User: The target is the bacterial UPF0235 protein Ctha_0036, or possibly one domain of it: MISCSEKNGAVDFSVRLQPRASKNEIVGEYDGALKIRIAAPPVENAANKACIEFLAKTFGIAKSQVEILSGDTSRNKLIRIYGIDKTTLLAKFYSKS

The starting design is an antibody Fv: VH: EVQLVESGGGLIQPGGSLRLSCAASGFTISDYWMSWVRQAPGKGLEWVSVIQVVGFTKYADSVKGRFTISRDNSKNTLYLQMSSLRAEDTAVYYCARFGDGDDNYWGQGTMVTVSS VL: DIQMTQSPFTLSASVGDRVTITCRASQSVRKILNWYQQKPGKAPKLLIYAASNLASGVPSRFSGSESGTDFTLTISSLQPEDFATYYCQQMARPPFTFGQGTKVEIK

Predicted complex (target, then binder):
Amino acid sequence: MISCSEKNGAVDFSVRLQPRASKNEIVGEYDGALKIRIAAPPVENAANKACIEFLAKTFGIAKSQVEILSGDTSRNKLIRIYGIDKTTLLAKFYSKS
Amino acid sequence: EVQLVESGGGLIQPGGSLRLSCAASGFTISDYWMSWVRQAPGKGLEWVSVIQVVGFTKYADSVKGRFTISRDNSKNTLYLQMSSLRAEDTAVYYCARFGDGDDNYWGQGTMVTVSS
Amino acid sequence: DIQMTQSPFTLSASVGDRVTITCRASQSVRKILNWYQQKPGKAPKLLIYAASNLASGVPSRFSGSESGTDFTLTISSLQPEDFATYYCQQMARPPFTFGQGTKVEIK
């Protein structure tokens, strides 16, 4: 199960990016982190921008509600999403397709 | 192009019920958080309610227990079911999708008047 | 709930004036704050998102800034089309509350 915590009206969770993918997609979890394929080069600005955009689209929220708290230069990132709670986060990742 | 069109406003007596509709085009409403915002005549904007992508809902305290936000994804339509209406619910009601830059959309609004 | 306290409520100004409107959040919203312009009979129009970013098609005379929980909308040289009511809105968490509004009137 994805490890996450609620803080000040936001939810923090870890992401592991896999760049150079053919499309953006959630591919599972690993060690409490959400594993995401990103259709972007493995350079900091492109991968980070694509990650923010993908998460915003996934949750149907504004890009400004998604923040990278740490890991700007790393495939392992701590993400904060404002305006949702832990229940909303887990429901999205464990809902049936 | 994205459009939001509200309908269902009108004159209603205190204690009555009314359902507002917001027909969306140019995007799939179930992919986004959708909100209702109201504005009483001559007054400011008041956020009313949101429905999240996974279906969870939140409400302003002023309407909690009386209003229900919902959607029909097959009709791409957002609803606000209003009950136990009061004079202070008199307002123009907007549906909105809040986003950054050019992804922030509002409908034209529909007027609800609660009066004897 | 996060309360947004906007000031002034009404502002009289002339074309060409520099106009400053402030909005204070009752607790941290980081930078997740929008500014809207509304003209009579119209829906609000987004001007500024994430405290300081101009929305598409918004003239560069509009700018936004923040310091802690204080947010400022500035119009560097007021134009005739800028006479309107302005609202801030926090998007950090529901309820996504608005400020009370600032009506900018012709002097």
């Amino acid at each position: 199960m994805i490890s996450c915590s609620e803080k000040n009206g936001a939810v923090d969770f870890s992401v592991r990016l896999q760049p150079r993918a053919s499309k953006n997609e959630i591919v599972g979890e690993y060690d409490g982190a959400l594993k995401i394929r990103i259709a972007a080069p493995p350079v900091e600005n492109a991968a980070n921008k694509a990650c923010i955009e993908f998460l915003a689209k996934t949750f149907g929220i504004a890009k400004s509600q998604v923040e990278i708290l740490s890991g700007d230069t790393s495939r392992n990132k701590l993400i904060r999403i404002y305006g949702i709670d832990k229940t909303t986060l887990l429901a999205k990742f464990y809902s049936k397709s | 192009e994205v459009q939001l069109v509200e309908s269902g406003g009108g004159l209603i007596q205190p204690g009555g019920s009314l359902r507002l509709s917001c027909a969306a085009s140019g995007f799939t409403i179930s992919d986004y958080w959708m909100s209702w915002v109201r504005q009483a005549p001559g007054k400011g904007l008041e956020w009313v309610s949101v429905i999240q992508v996974v279906g969870f809902t939140k409400y302003a305290d002023s309407v909690k227990g009386r209003f229900t936000i919902s959607r029909d994804n097959s009709k791409n339509t957002l609803y606000l079911q209003m009950s136990s209406l009061r004079a202070e619910d008199t307002a123009v009601y907007y549906c909105a999708r809040f986003g950054d830059g050019d992804d922030n959309y509002w409908g034209q609004g529909t007027m609800v008047t609660v009066s004897s | 709930d996060i309360q947004m306290t906007q000031s002034p409520f009404t502002l009289s100004a002339s074309v060409g004036d520099r106009v400053t409107i402030t909005c204070r959040a009752s607790q941290s919203v980081r930078k997740i704050l929008n500014w809207y312009q509304q003209k009579p009979g119209k829906a609000p129009k987004l001007l500024i998102y994430a405290a300081s970013n101009l929305a598409s098609g918004v003239p560069s005379r509009f700018s936004g800034s923040e310091s802690g929980t204080d947010f400022t909308l500035t119009i560097s040289s007021l134009q005739p089309e800028d006479f309107a009511t302005y609202y801030c809105q926090q998007m950090a968490r529901p309820p996504f509350t608005f400020g009370q509004g600032t009506k900018v009137e012709i002097k």

How does it sit on the target?

Model: The prediction gives it no reliable placement, so there are no contacts to describe. All the structures and shifts in binding discussed here come from computation, not measurement.

HC and LC mark the binder's heavy and light chains, each numbered sequentially, and residues without either label are the target's. Each trial starts from the best design so far, the working design, and is compared with it.

User: What happens with HC K58R, HC F98L and LC R93S together?

Model: This variant underperforms in silico, so the starting design stays. The changes keep a positive charge in CDR-H2, remove an aromatic ring from CDR-H3 and take a charge out of CDR-L3. Neither design can be placed with confidence, so contacts cannot explain the difference.

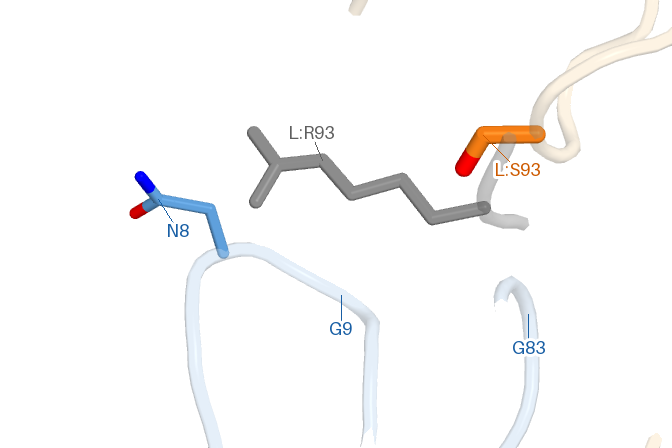
LC R93S is shown near target N8, G9 and G83, with the old side chain gray, the new one orange and target residues blue. These views use one predicted model apiece and draw its polar contacts as dashes; the text follows the consensus of the predictions, so the two can differ.

User: What about HC Y32L, HC V53F and LC M91F?

Model: The modelled interface improves greatly, and all three enter the working design. The binder now has a defined pose. HC L32 in CDR-H1 rests on target G60, HC F53 in CDR-H2 lies against F59, I84, T88 and K92, and LC F91 in CDR-L3 covers A62 and Q65. Nonpolar packing from both chains plausibly settles the binder, but this trial cannot divide the credit.

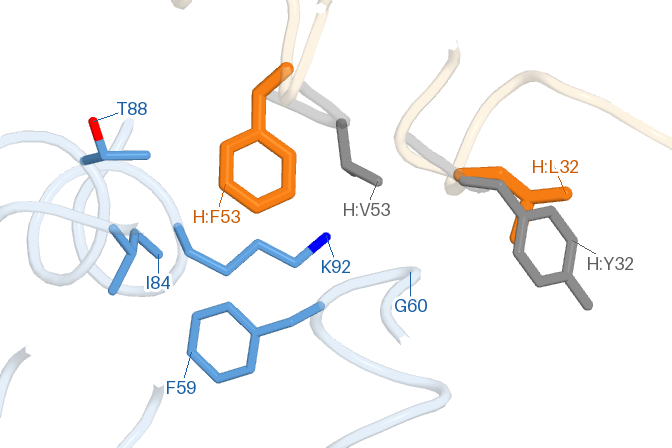
HC V53F and HC Y32L appear with target F59, G60, I84, T88 and K92.

User: How does HC F53M fare?

Model: It comes out far behind in the prediction and is dropped. The phenylalanine touched target F59, I84, T88 and K92, whereas methionine leaves the whole placement uncertain. A flexible chain may fit there less well despite being hydrophobic, though there are no new contacts to confirm that.

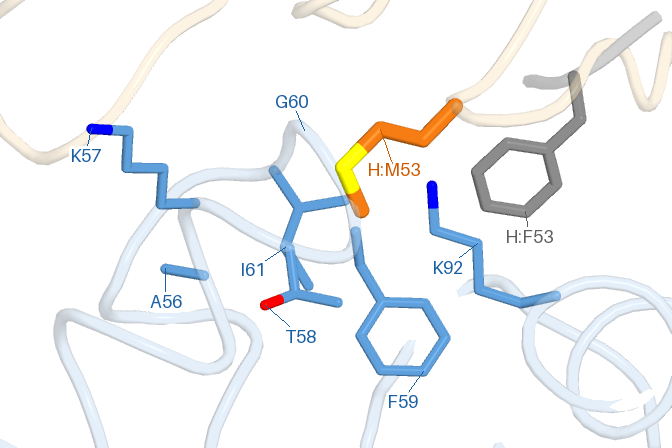
HC F53M is overlaid on the earlier pose, near target T58, F59, G60 and K92.

User: And HC F56L, in the same loop?

Model: The modelled interface deteriorates, so HC F56 stays. Its ring spans T87, T88 and A91 on a target helix, while leucine reaches only T88. The broader side chain probably covers this helical surface better.

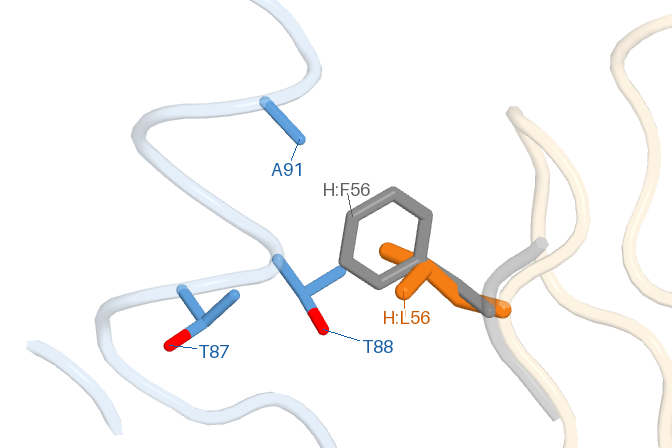
HC F56L is drawn beside target T87, T88 and A91.

User: What does a negative charge do, with HC F53E?

Model: It comes out about level, and the working design keeps phenylalanine. Glutamate still touches target F59, gives up I84 and T88, and forms a salt bridge with K92. Nearby, HC Q52 moves its hydrogen bond from the G83 backbone to T88, HC V54 meets K92, and HC R97 bonds to the I61 backbone. These gains may offset the lost packing.

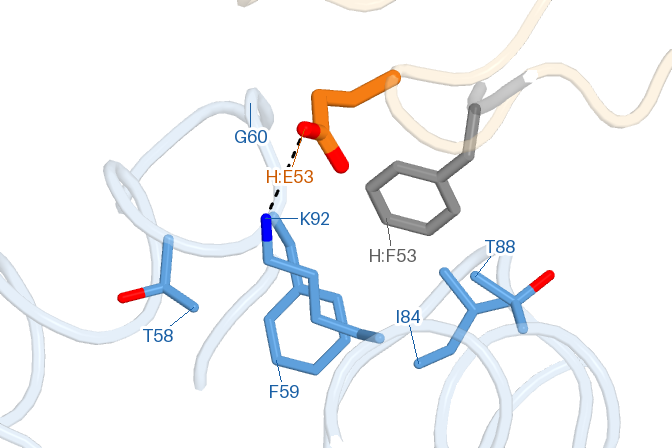
HC F53E is shown among target F59, I84, T88 and K92.

User: What about HC W33T in CDR-H1?

Model: The prediction is essentially unchanged, so HC W33 remains. Threonine keeps the backbone-to-backbone hydrogen bond with target G60 and adds a side-chain bond to that backbone. It loses tryptophan's bond to the F59 backbone and its packing against I61, G83 and I84.

Elsewhere, HC D100 trades packing on K63 for hydrogen bonds to S64, the LC F91 backbone bonds to Q65, and HC R97 releases G60. New polar contacts seem to balance the losses.

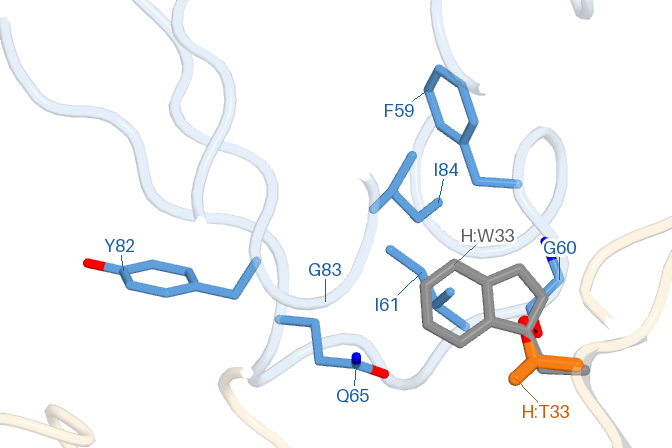
HC W33T appears with target F59, G60, I61, G83 and I84.

User: How do HC K58R, HC D100Y and LC I32L do together?

Model: They underperform badly in silico and are discarded. In the working design, HC K58 forms a salt bridge with target D85. HC D100 in CDR-H3 lies against A62 and K63 and bonds to the K63 backbone, while LC I32 in CDR-L1 touches S64, Q65 and Y82. The variant has no dependable pose, and any of the changes could be responsible.

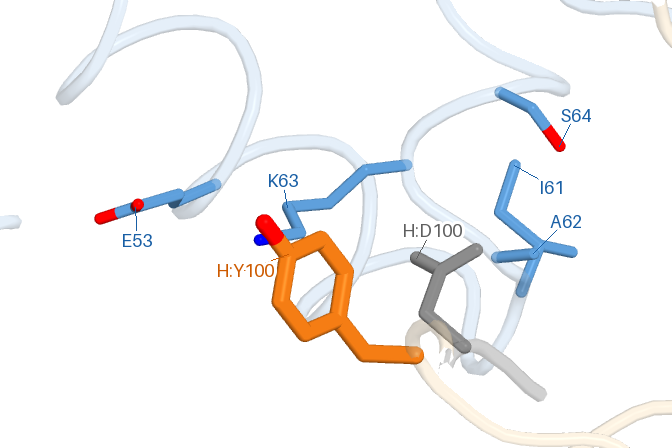
HC D100Y is superimposed on the earlier pose, beside target A62, K63 and S64.

User: And HC D31N, HC D100P and LC A50S?

Model: This set falls far behind in the prediction, and none of it is kept. HC D31 only grazed target F59 and G60, as LC A50 in CDR-L2 did S64, while HC D100 bonded to the K63 backbone. Placement now becomes uncertain. Proline removes a carboxylate and constrains the loop, making it a plausible cause, but it is not tested alone.

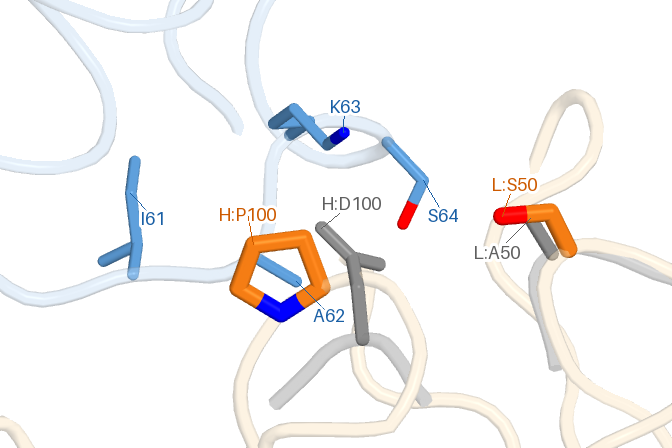
HC D100P and LC A50S are laid onto the earlier pose with target I61, A62, K63 and S64.

User: What does LC F91N do by itself?

Model: The modelled interface deteriorates sharply, so LC F91 stays. Its ring lay against target A62 and Q65, and with a small polar amide there the binder has no clear pose. That suggests the ring's broad packing surface helps anchor the complex.

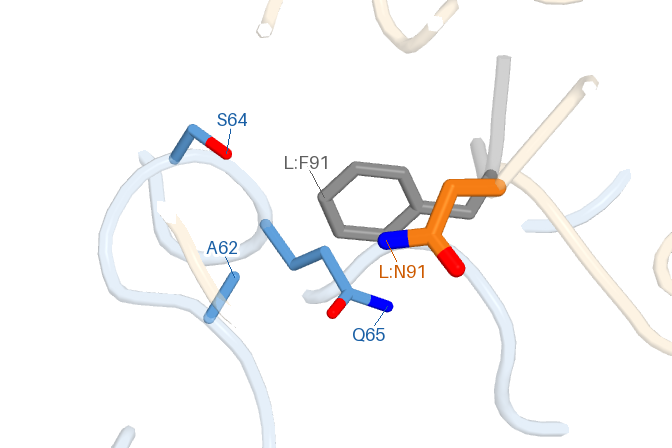
LC F91N is shown with target A62, S64 and Q65.

User: How about HC W33Q?

Model: It outperforms the working design in silico and is carried forward. Glutamine preserves the backbone pairing with target G60 and the packing against I61. It gives up tryptophan's contacts with F59, G83 and I84, but hydrogen bonds to Q65. The LC F91 backbone also bonds to Q65, HC V54 reaches A91, and HC R97 loses its bond to G60. A slimmer side chain that still reaches I61 may let the surrounding loops seat better.

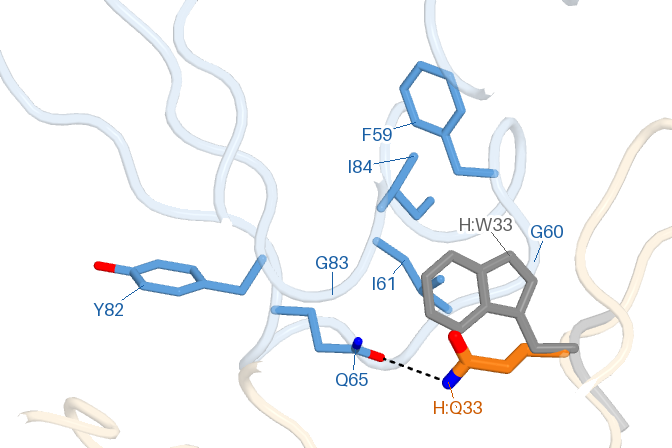
HC W33Q is drawn with target F59, G60, I61, Q65 and I84.

User: What follows from HC D100W, LC I32F and LC A92L?

Model: The variant comes out far behind in the prediction and is set aside. HC D100 contacted target A62 and K63, LC I32 met S64, Q65 and Y82, and LC A92 paired backbones with G83. With all three enlarged, no trustworthy pose emerges. Crowding is a reasonable guess, though it cannot be pinned on one position.

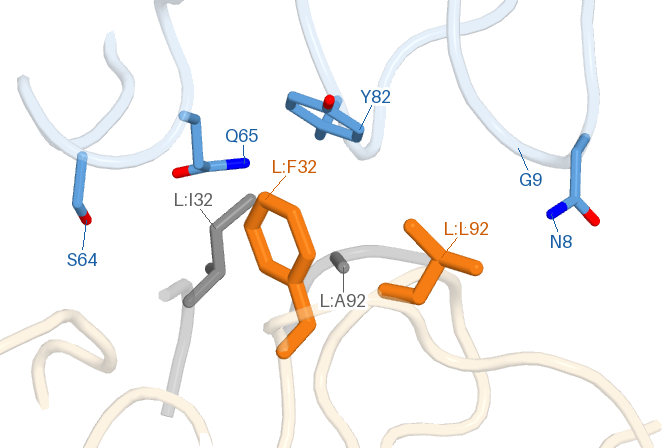
LC I32F and LC A92L appear with target N8, G9, S64, Q65 and Y82.

User: What about HC F53S, LC F91Y and LC R93H?

Model: Together they roughly tie with the working design, which stays as it is. HC S53 retains only target F59 from phenylalanine's contacts. LC Y91 loses A62, keeps its packing and backbone bond with Q65, and hydrogen bonds to S64. LC H93 touches G9 and bonds to its backbone, where arginine lay against N8 and G9.

Around them, HC Q33 switches its bond from Q65 to the G83 backbone, and HC Q52 and HC V54 engage T88. LC R30 loses packing on E67, and LC I32 on S64. The tie may hide opposing effects.

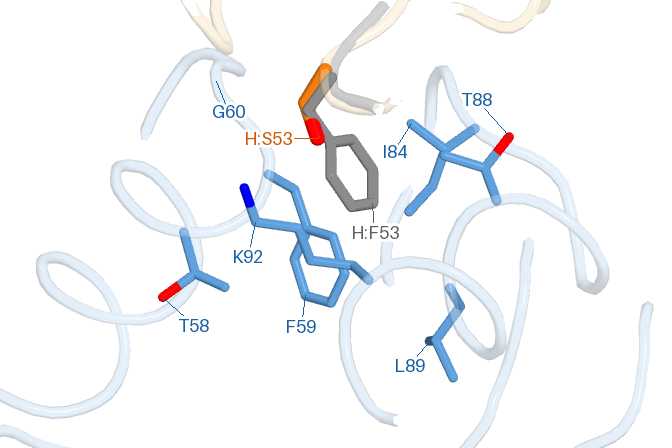
HC F53S is shown near target F59, I84, T88 and K92.

User: How does LC F91L compare?

Model: It underperforms by a wide margin in silico, and phenylalanine is retained. Leucine keeps the backbone hydrogen bond to target Q65 but no longer packs against A62 or Q65, and HC Q33 loses its own bond to Q65. Hydrophobicity alone seems insufficient here. Alongside the asparagine and tyrosine variants, this points to a preference for an aromatic ring.

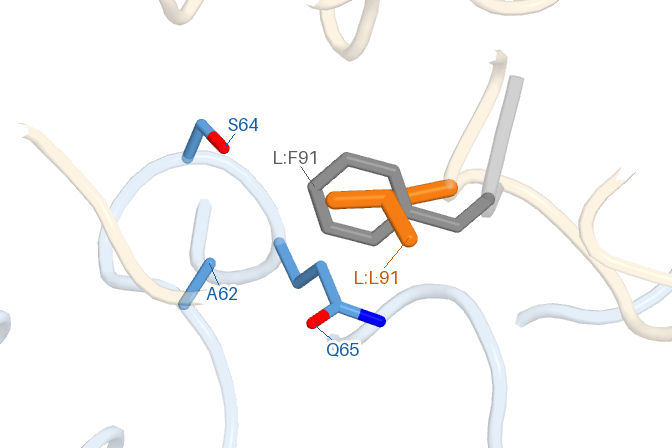
LC F91L is drawn beside target A62, S64 and Q65.

User: And LC R93Q?

Model: The modelled interface holds steady, and the change is not adopted. Arginine rested against the target loop at N8 and G9, while glutamine touches G9 and hydrogen bonds to the N8 backbone. The positive charge appears dispensable.

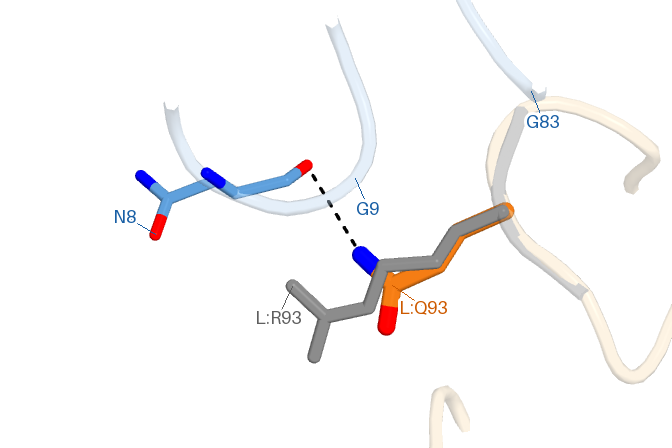
LC R93Q appears with target N8, G9 and G83.

User: What happens with HC Q33L?

Model: It performs about equally in silico, so HC Q33 stays. Leucine keeps the backbone pairing with target G60 and the contact with I61, trading the Q65 hydrogen bond for packing on I84. HC Q52 shifts from G83 to T88, and LC F96 meets G83. The Q65 bond thus looks replaceable, and medium size may matter more than polarity.

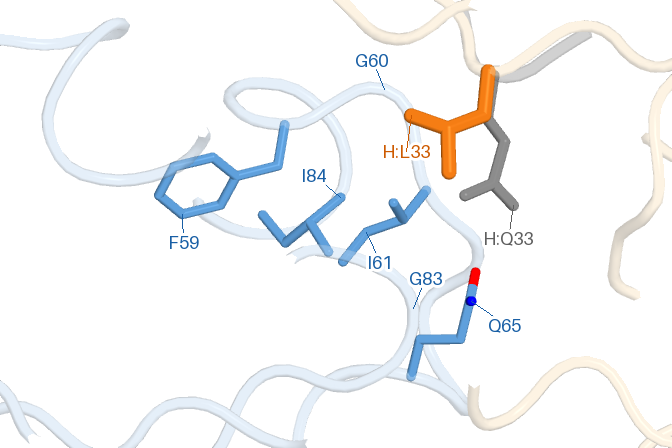
HC Q33L is shown among target G60, I61, Q65 and I84.

User: What about HC F53V, which restores the starting residue?

Model: It comes out ahead in the prediction and joins the working design. Valine keeps contact with target F59 and K92 while giving up I84 and T88, so the contacts alone do not explain the gain. Its compact, branched shape may fit more easily, although the methionine and glutamate trials had HC W33 and are not directly comparable. The ring is evidently unnecessary in this setting.

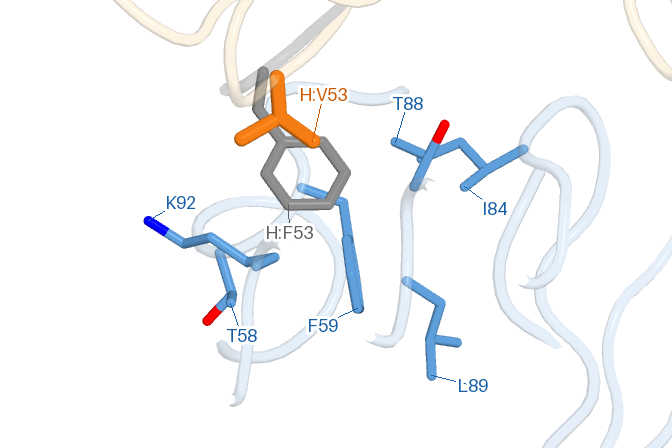
HC F53V is drawn with target F59, I84, T88 and K92.

User: How does LC R30I in CDR-L1 fare?

Model: The modelled interface deteriorates, so arginine stays. LC R30 lies against E67 and Y82 on the target's strands and forms a salt bridge with E67. Isoleucine retains only Y82, probably because it lacks both the reach and the charge to engage the glutamate.

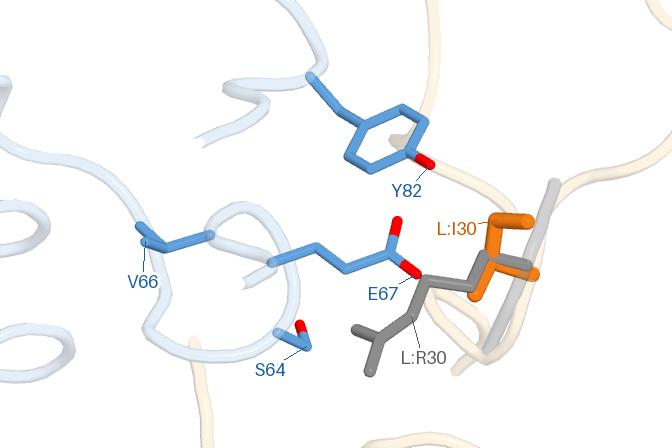
LC R30I appears beside target S64, V66, E67 and Y82.

User: And LC R93M?

Model: It makes no appreciable difference in the prediction, and LC R93 remains. In this working design arginine touches only target G9, while methionine touches N8 as well. The added contact brings no clear benefit, consistent with a tolerant position.

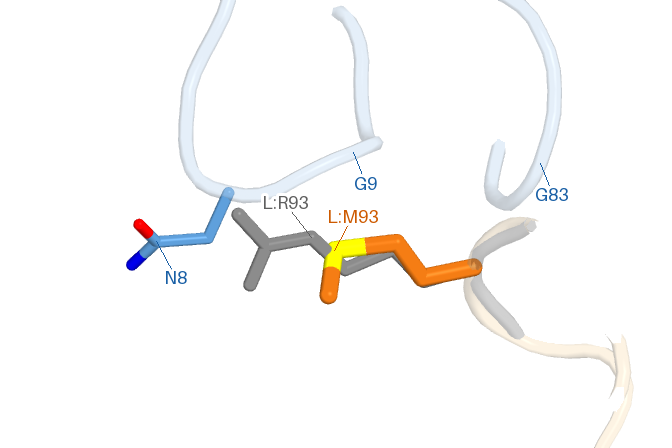
LC R93M is shown near target N8, G9 and G83.

User: Which design is best overall, and what does this target want from a binder?

Model: The best is the working design reached with HC F53V: VH: EVQLVESGGGLIQPGGSLRLSCAASGFTISDLQMSWVRQAPGKGLEWVSVIQVVGFTKYADSVKGRFTISRDNSKNTLYLQMSSLRAEDTAVYYCARFGDGDDNYWGQGTMVTVSS VL: DIQMTQSPFTLSASVGDRVTITCRASQSVRKILNWYQQKPGKAPKLLIYAASNLASGVPSRFSGSESGTDFTLTISSLQPEDFATYYCQQFARPPFTFGQGTKVEIK

It differs from the start by HC Y32L, HC W33Q and LC M91F, since HC position 53 is back to valine. It far outperforms the starting design in silico, and its interface is confidently predicted.

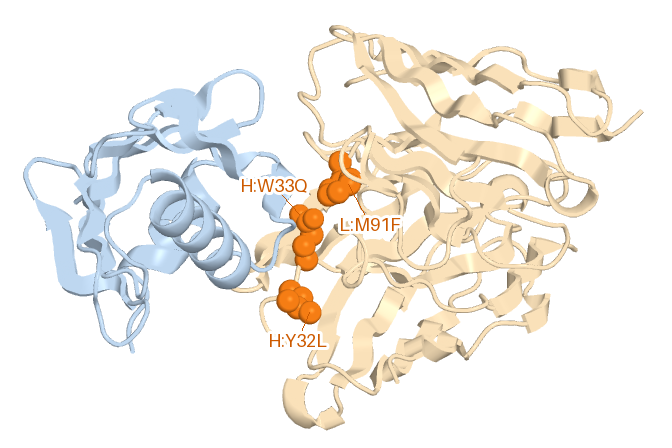
The whole final complex shows the target in pale blue and the binder in pale orange, with side chains that differ from the start as orange spheres.

The predictions favor an aromatic ring at LC 91 against target A62 and Q65, and another at HC 56 across T87, T88 and A91. At HC 33 they prefer a medium-sized residue, glutamine or leucine, that reaches I61 while its backbone pairs with G60, which HC L32 also touches. Compact valine suits HC 53 beside F59 and K92, and arginine suits LC 30 opposite E67. LC 93 accepts varied chemistry.

The modelled interface also includes the HC K58 salt bridge to D85, hydrogen bonds from HC D100 to K63 and S64, LC I32 against S64, Q65 and Y82, and the LC A92 backbone pairing with G83. Keeping these is prudent, though they are changed only in combinations.

The predictions argue against leucine or asparagine at LC 91, leucine at HC 56, methionine at HC 53, isoleucine in place of the charge at LC 30, and enlarging HC 100, LC 32 and LC 92 together.